# Substitutions in a minibinder designed against the nuclease SfsA

The target is the DNA/RNA nuclease SfsA from a Candidatus Bathyarchaeota archaeon, possibly a single domain of the protein.

Target sequence: MEEELINGLVGYRIIRENIRPGGSNVRLDFLLVDDGNSLYLEVKSVTHVVDGFALFPDAPTLRGKRQLLEMLKLLKDGFEAGLMFSVQRPDATYIKPNCDVDPGFANLLWVSVEKGLKIFTLKAAFAPQKNAVIIWPNEPPFSLQ

Starting binder sequence: MKKKKKKKKLKKRLKRILTRIAIRILRDAFGGDGDDDDDVDVEFYENDDVIIIIIFNSRRRRR

Predicted structure:
Amino acid sequence: MEEELINGLVGYRIIRENIRPGGSNVRLDFLLVDDGNSLYLEVKSVTHVVDGFALFPDAPTLRGKRQLLEMLKLLKDGFEAGLMFSVQRPDATYIKPNCDVDPGFANLLWVSVEKGLKIFTLKAAFAPQKNAVIIWPNEPPFSLQ
Amino acid sequence: MKKKKKKKKLKKRLKRILTRIAIRILRDAFGGDGDDDDDVDVEFYENDDVIIIIIFNSRRRRR
Repeated sequence: MEEELINGLVGYRIIRENIRPGGSNVRLDFLLVDDGNSLYLEVKSVTHVVDGFALFPDAPTLRGKRQLLEMLKLLKDGFEAGLMFSVQRPDATYIKPNCDVDPGFANLLWVSVEKGLKIFTLKAAFAPQKNAVIIWPNEPPFSLQ
Repeated sequence: MKKKKKKKKLKKRLKRILTRIAIRILRDAFGGDGDDDDDVDVEFYENDDVIIIIIFNSRRRRR
């Protein structure tokens, strides 16, 4: 269960942002397309860090669970789906699901990865005086537990 | 020690994806919600380990 490298997105184009697949009640951040491959991508900002572990979510998330269920449907229908953790704490050394806060999300994430959900990670920091974002792609490493 | 700053060139499409993510990060940090993507210019700086995206709002310098 290895995470995906961000360079794997290199051939994709953004077709839509804030898309509702198939007219569903669920909104995902991006639809990306590369030569007949469609990838639905959701980006989750992670700001909660305990002892170097970035933890998502920081509170129970019905929306996050509904998004995973929709992405599972998309995977079954032959599309690609991915979840990107934007870890906005430079002190994070790992990103993992917050099993104490939302064990249902953690279990759905485990199932989703087993069914082919792609996981991407990046670290981000911002320098507001320069209106700049600093990105360390493919960090921190992702752990299912 | 002499760092060879080889600028790792990201393909144009990947740069666009990362730019859109960076804009979201910046707006989320300052509480902006639902703002449209007005004309913005960006500068990319990259090396082997890090990408820096500087976002300029080009419309604000009209005076």

All structures and binding changes described here are computed, and none is measured in the laboratory.

## Trial 1

A22D is strongly disfavored by the calculation. In the starting binder, helix residue A22 rests against target V133, whereas the variant cannot be placed reliably on the target. The likely cause is the cost of burying a carboxylate against a nonpolar surface.

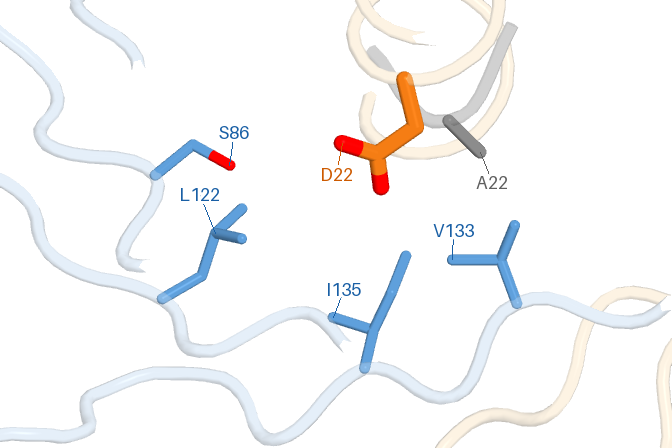
A22D beside target S86, L122, V133 and I135, with the old side chain in gray, the new one in orange and target residues in blue. Here and below, any dashes link polar atoms that lie close in one sampled model; a bond that most other predictions lack is treated as absent in the text.

## Trial 2

F30V + I53R + I55F lowers predicted affinity. The helix loses the contact between F30 and target F126. In the binder's second strand, positions 53 and 55 lose their backbone hydrogen bonds to target V133 and N131, and R53 brings a positive charge near target K130. Any of these changes could contribute.

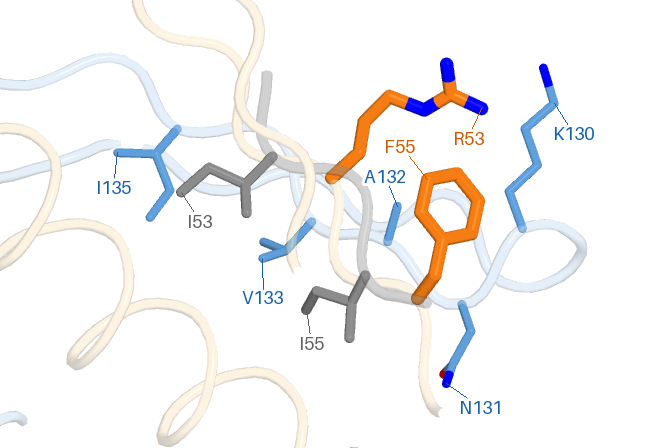
I53R and I55F with target K130, N131, A132, V133 and I135.

## Trial 3

I55L leaves predicted affinity essentially unchanged, and the starting design remains the parent sequence. Leucine preserves the hydrogen bonds to target N131. These use the binder's backbone, which may explain why a similar side chain serves equally well.

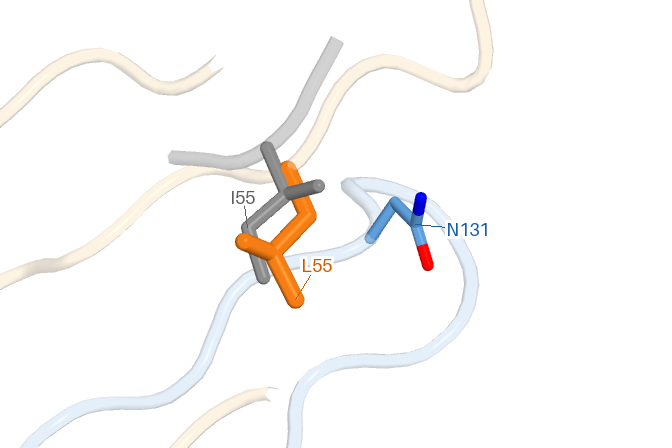
I55L with target N131.

## Trial 4

L14P + I54F is predicted to weaken binding. Binder L14 lies against target I6, N7, L9 and V10, and proline retains none of these contacts. It also lacks the amide hydrogen used in helical bonding, making it the more plausible cause. F54 keeps the contact with target A132 and adds K130, but neither substitution is tested alone.

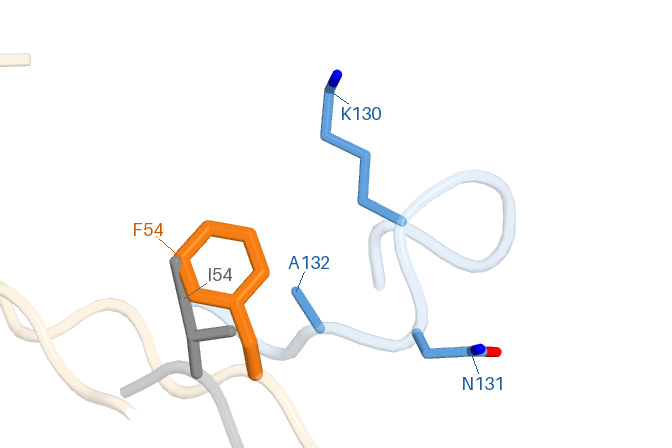
I54F with target K130, N131 and A132.

## Trial 5

With D28E, predicted affinity rises, and the variant becomes the parent sequence. Aspartate at this helix position only grazes target S45, while glutamate forms a hydrogen bond to it. The extra methylene probably supplies the reach, although the bond does not persist in every later model.

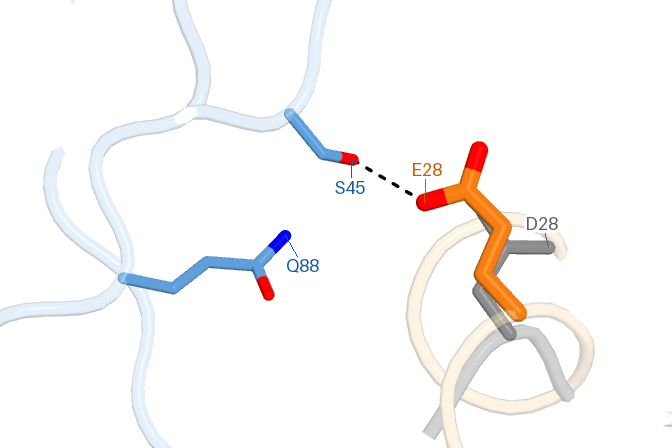
D28E with target S45 and Q88.

## Trial 6

R13F + I54F + S58I is predicted to bind better, and all three substitutions are carried forward. Binder R13 donates a hydrogen bond to the backbone of target G11 but sits near the target's own R13. Phenylalanine trades that bond and the charge repulsion for contacts that include nonpolar target L9, I14 and L32. F54 still touches target A132, and position 58 makes no lasting contact with either side chain. Position 13 offers the clearest explanation, though its effect is not isolated.

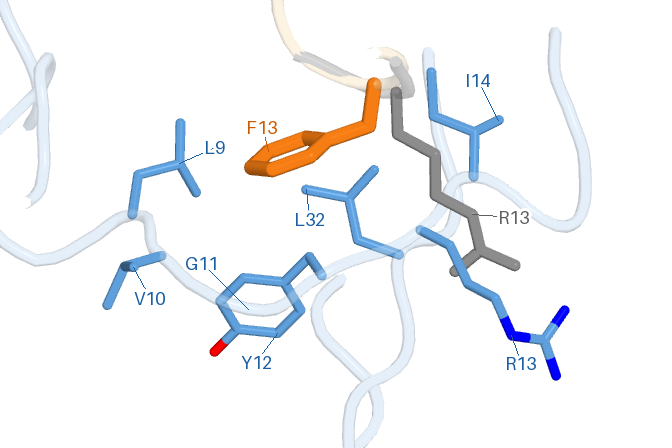
R13F with target L9, Y12, R13, I14 and L32, with the old binder laid onto the new pose.

## Trial 7

Predicted affinity falls sharply with K11E + R20D + A22E, and no dependable binding arrangement emerges. In the parent sequence, K11 forms a salt bridge with target E2, and R20 does so with target E17 and D29. Both charge reversals would set acid against acid. E22 also places a carboxylate by target V133, as in trial 1.

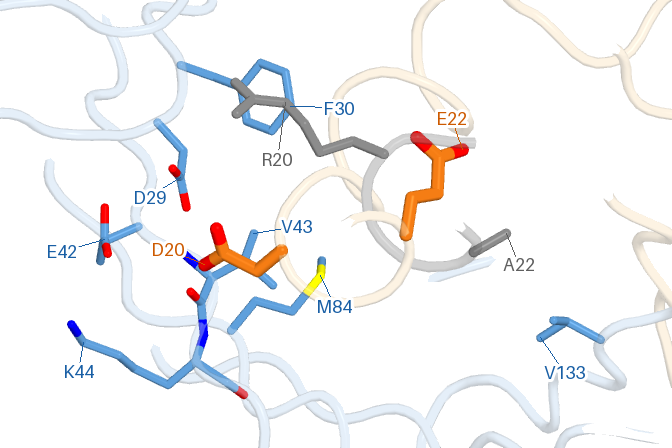
R20D and A22E near target D29, F30, V43 and V133, with the variant laid onto the earlier design's pose.

## Trial 8

L26N + E28R + I53V makes little difference to predicted affinity and is not retained. Binder position 26 exchanges contact with target F126 for a hydrogen bond to target N131. R28, like the glutamate it replaces, only brushes target T47 and Q88. V53 keeps the backbone pairing with target V133, consistent with valine's preference for strands.

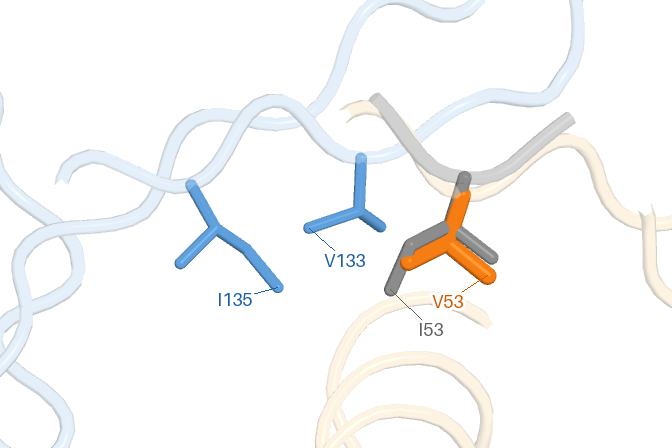
I53V with target V133 and I135.

## Trial 9

L26F is predicted to bind worse. The ring maintains leucine's contact with target F126 and also reaches target N131. Farther away, binder K8 and L10 lose contact with target L5. The local contacts do not explain the decrease.

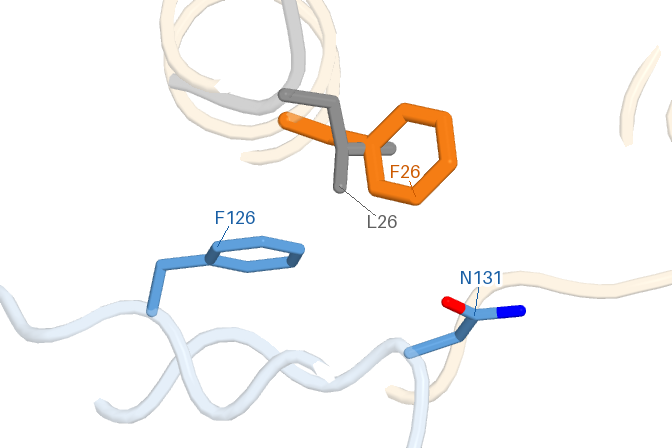
L26F with target F126 and N131.

## Trial 10

F30M + I55T is disfavored by the calculation. Methionine, like valine in trial 2, fails to keep binder position 30 against target F126, whereas T55 still pairs with the backbone of target N131. The lost aromatic contact is a reasonable explanation, but an effect of threonine cannot be excluded.

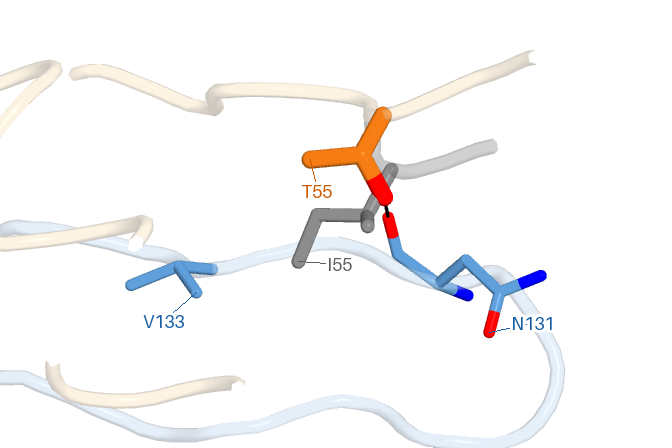
I55T with target N131 and V133.

## Trial 11

R20N + I51H causes a large decrease in predicted affinity. Short, neutral N20 still touches target F30 but gives up arginine's salt bridges to target E17 and D29 and its hydrogen bond to target N18. H51 lies against target I134 and W136, and the backbone bond to target I135 passes from binder position 51 to 52. Both the lost charge pairing and the altered strand register may matter.

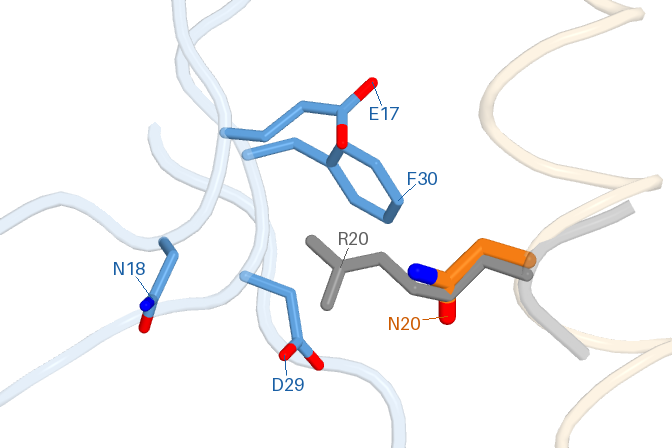
R20N with target E17, N18, D29 and F30.

## Trial 12

Predicted affinity holds roughly steady with R24M, so the parent sequence is kept. This helix position loses a salt bridge to target D29 and a hydrogen bond to the backbone of target V43, and methionine instead makes nonpolar contact with V43. That contact may compensate, together with new ones from binder L18 and I53 to target I135.

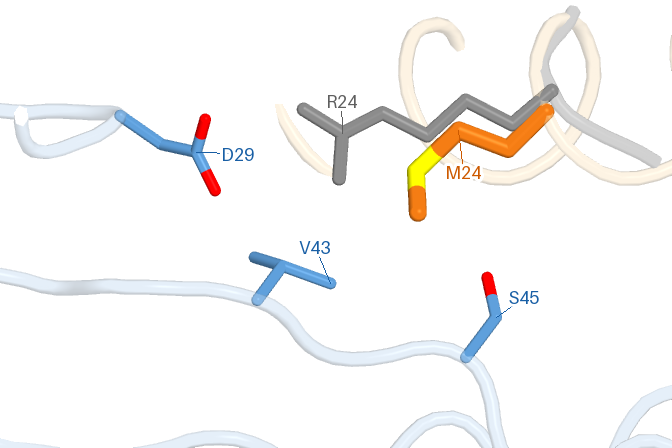
R24M with target D29, V43 and S45.

## Trial 13

For I52A + I55M, predicted affinity decreases. Binder I52 leans on target I134, which alanine scarcely reaches. M55 retains backbone pairing with target N131 and adds contact with target A132. Alanine's small size and weaker strand preference may be responsible, although the two effects are not separated.

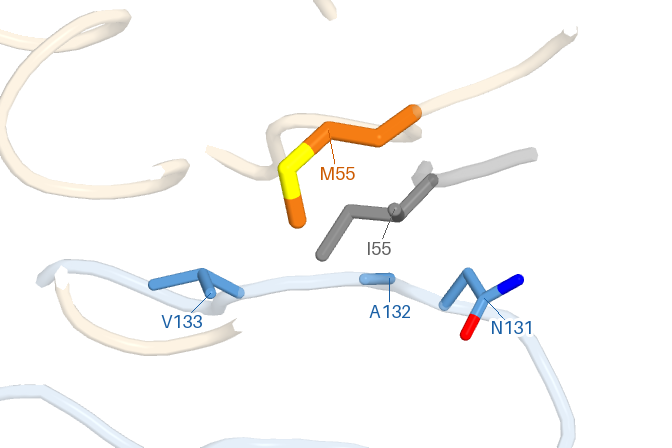
I55M with target N131, A132 and V133.

## Trial 14

F13L + I53N is predicted to weaken binding greatly, and the complex is no longer modelled with confidence. Leucine may cover less of the patch around target L9, Y12 and I14 than F13 does. Asparagine, a poor strand former, may disturb the pairing of binder position 53 with target V133.

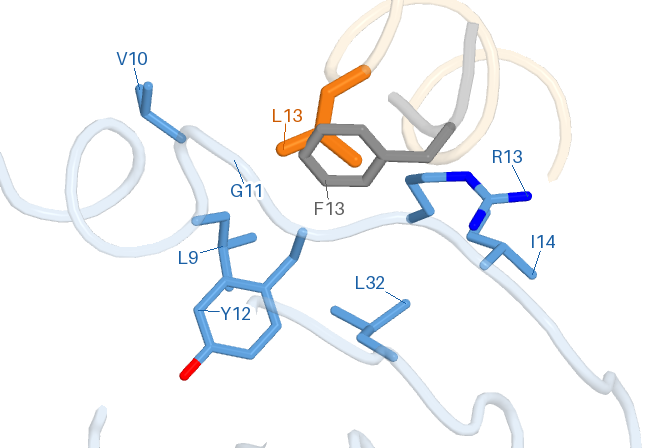
F13L with target L9, Y12, R13, I14 and L32.

## Trial 15

I21V + E28T + I53T produces a steep fall in predicted affinity, leaving the binder's placement uncertain. Valine shortens the side chain that meets target V43 and S86, and threonine, which suits helices poorly, replaces the lightly engaged E28. T53 adds a hydroxyl where the strand pairs with target V133. Since the similarly shaped valine is tolerated there in trial 8, polarity may be a factor.

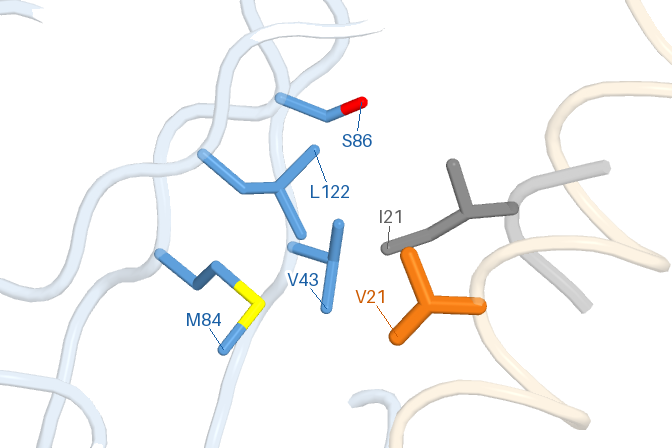
I21V with target V43, M84, S86 and L122.

## Trial 16

F13R + I17L + L26Y is neither favored nor disfavored, and the parent sequence stands. Binder R13 regains its bond to target G11 and its proximity to target R13. L17 adds target I14 and L41 to isoleucine's contacts with target F30 and L32, while Y26 stays against target F126. The wider reach of L17 may offset the loss of F13, but phenylalanine is evidently dispensable in this combination.

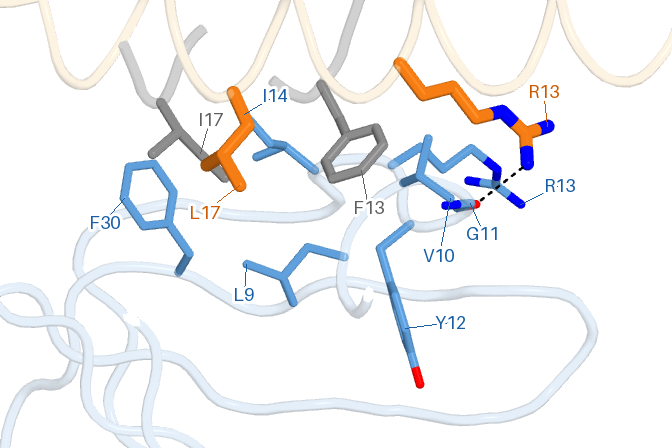
F13R and I17L with target G11, Y12, R13, I14 and F30.

## Trial 17

E46F + V50L + I51E is predicted to bind much worse. The binder shifts, and neither F46 in its first strand nor L50 in its second holds a contact, whereas V50 touches target I134 and W136. E51 forms a hydrogen bond to W136 but loses the backbone pairing with target I135. As in trial 11, a polar residue at position 51 accompanies a large loss, though other substitutions are again present.

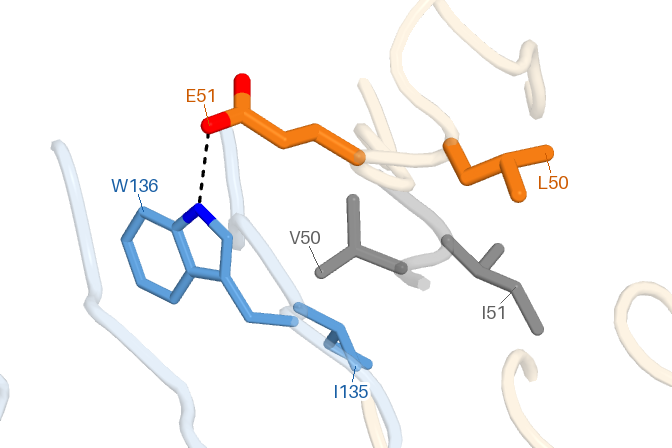
I51E and V50L with target I135 and W136, with the old binder laid onto the new pose.

## Trial 18

A22H + F30L reduces predicted affinity. Histidine keeps alanine's contact with target V133, reaches target L122, F126 and I135, and forms a hydrogen bond to target S86. However, the binder moves, and L30 does not engage F126. Crowding at position 22, loss of the ring at position 30, or both may outweigh the added contacts.

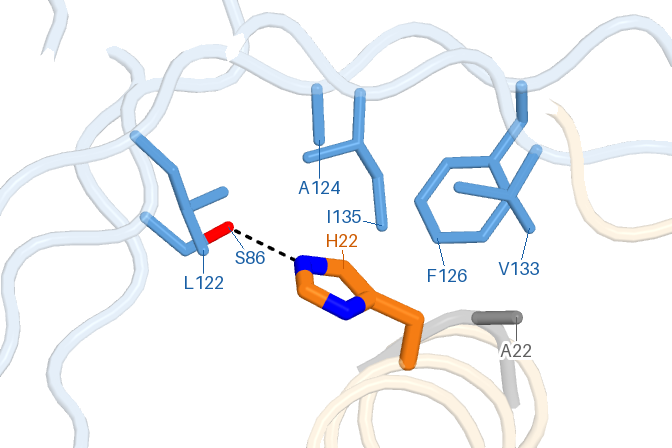
A22H with target S86, L122, F126, V133 and I135.

## Trial 19

I25V + I52T is predicted to strengthen binding, and both substitutions are kept. V25 preserves contacts with target Q88, F126 and V133 and adds A125, while binder L18, L26 and E28 gain contacts with target I135, V133 and T47, respectively. The smaller side chain may let the helix settle closer. T52, branched like isoleucine, remains against target I134. The gain cannot be assigned to either substitution alone.

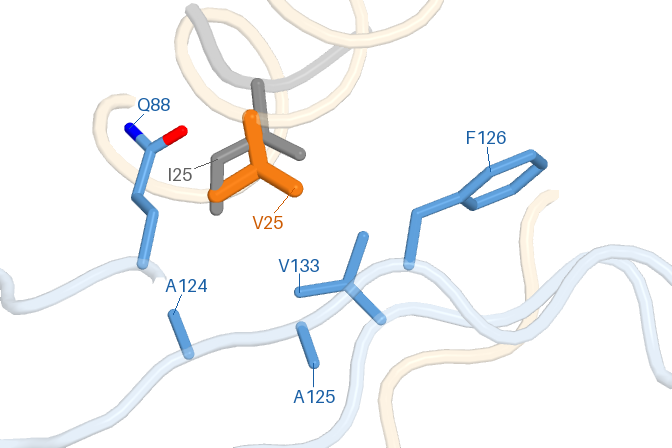
I25V with target Q88, A124, A125, F126 and V133.

## Final design and interface preferences

The best design combines R13F + I25V + D28E + I52T + I54F + S58I. It is predicted to bind far better than the starting binder, and its interface is modelled with confidence.

Final binder sequence: MKKKKKKKKLKKFLKRILTRIAIRVLREAFGGDGDDDDDVDVEFYENDDVITIFIFNIRRRRR

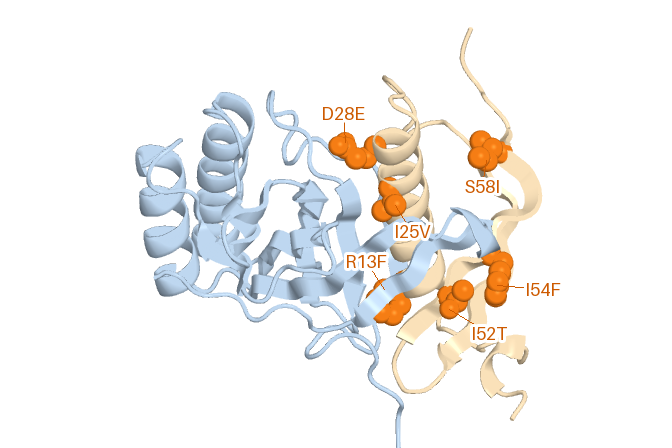
The final complex, with the target in pale blue, the binder in pale orange and side chains that differ from the start as orange spheres.

The predictions favor a helix with a largely nonpolar face, alongside a strand that pairs with the target's backbone. Most preferences are inferred from combined substitutions and remain tentative.

On the binder helix, the favored pattern has nonpolar residues at 13, 14, 17 and 21, a small alanine at 22 and valine at 25. F30 lies against target F126, a contact that valine, methionine and leucine all lose. R20 complements target E17 and D29, whereas the charge at 24 is replaceable. Glutamate is favored over aspartate at 28.

On the binder strand, positions 51, 53 and 55 pair with target I135, V133 and N131. The calculations favor isoleucine here, with valine tolerated at 53 and leucine at 55, and a branched residue at 52 against target I134.

The predictions argue against acidic residues at binder position 22, loss of the positive charge at 20, proline at 14, phenylalanine at 26, and polar or charged residues at 51 and 53.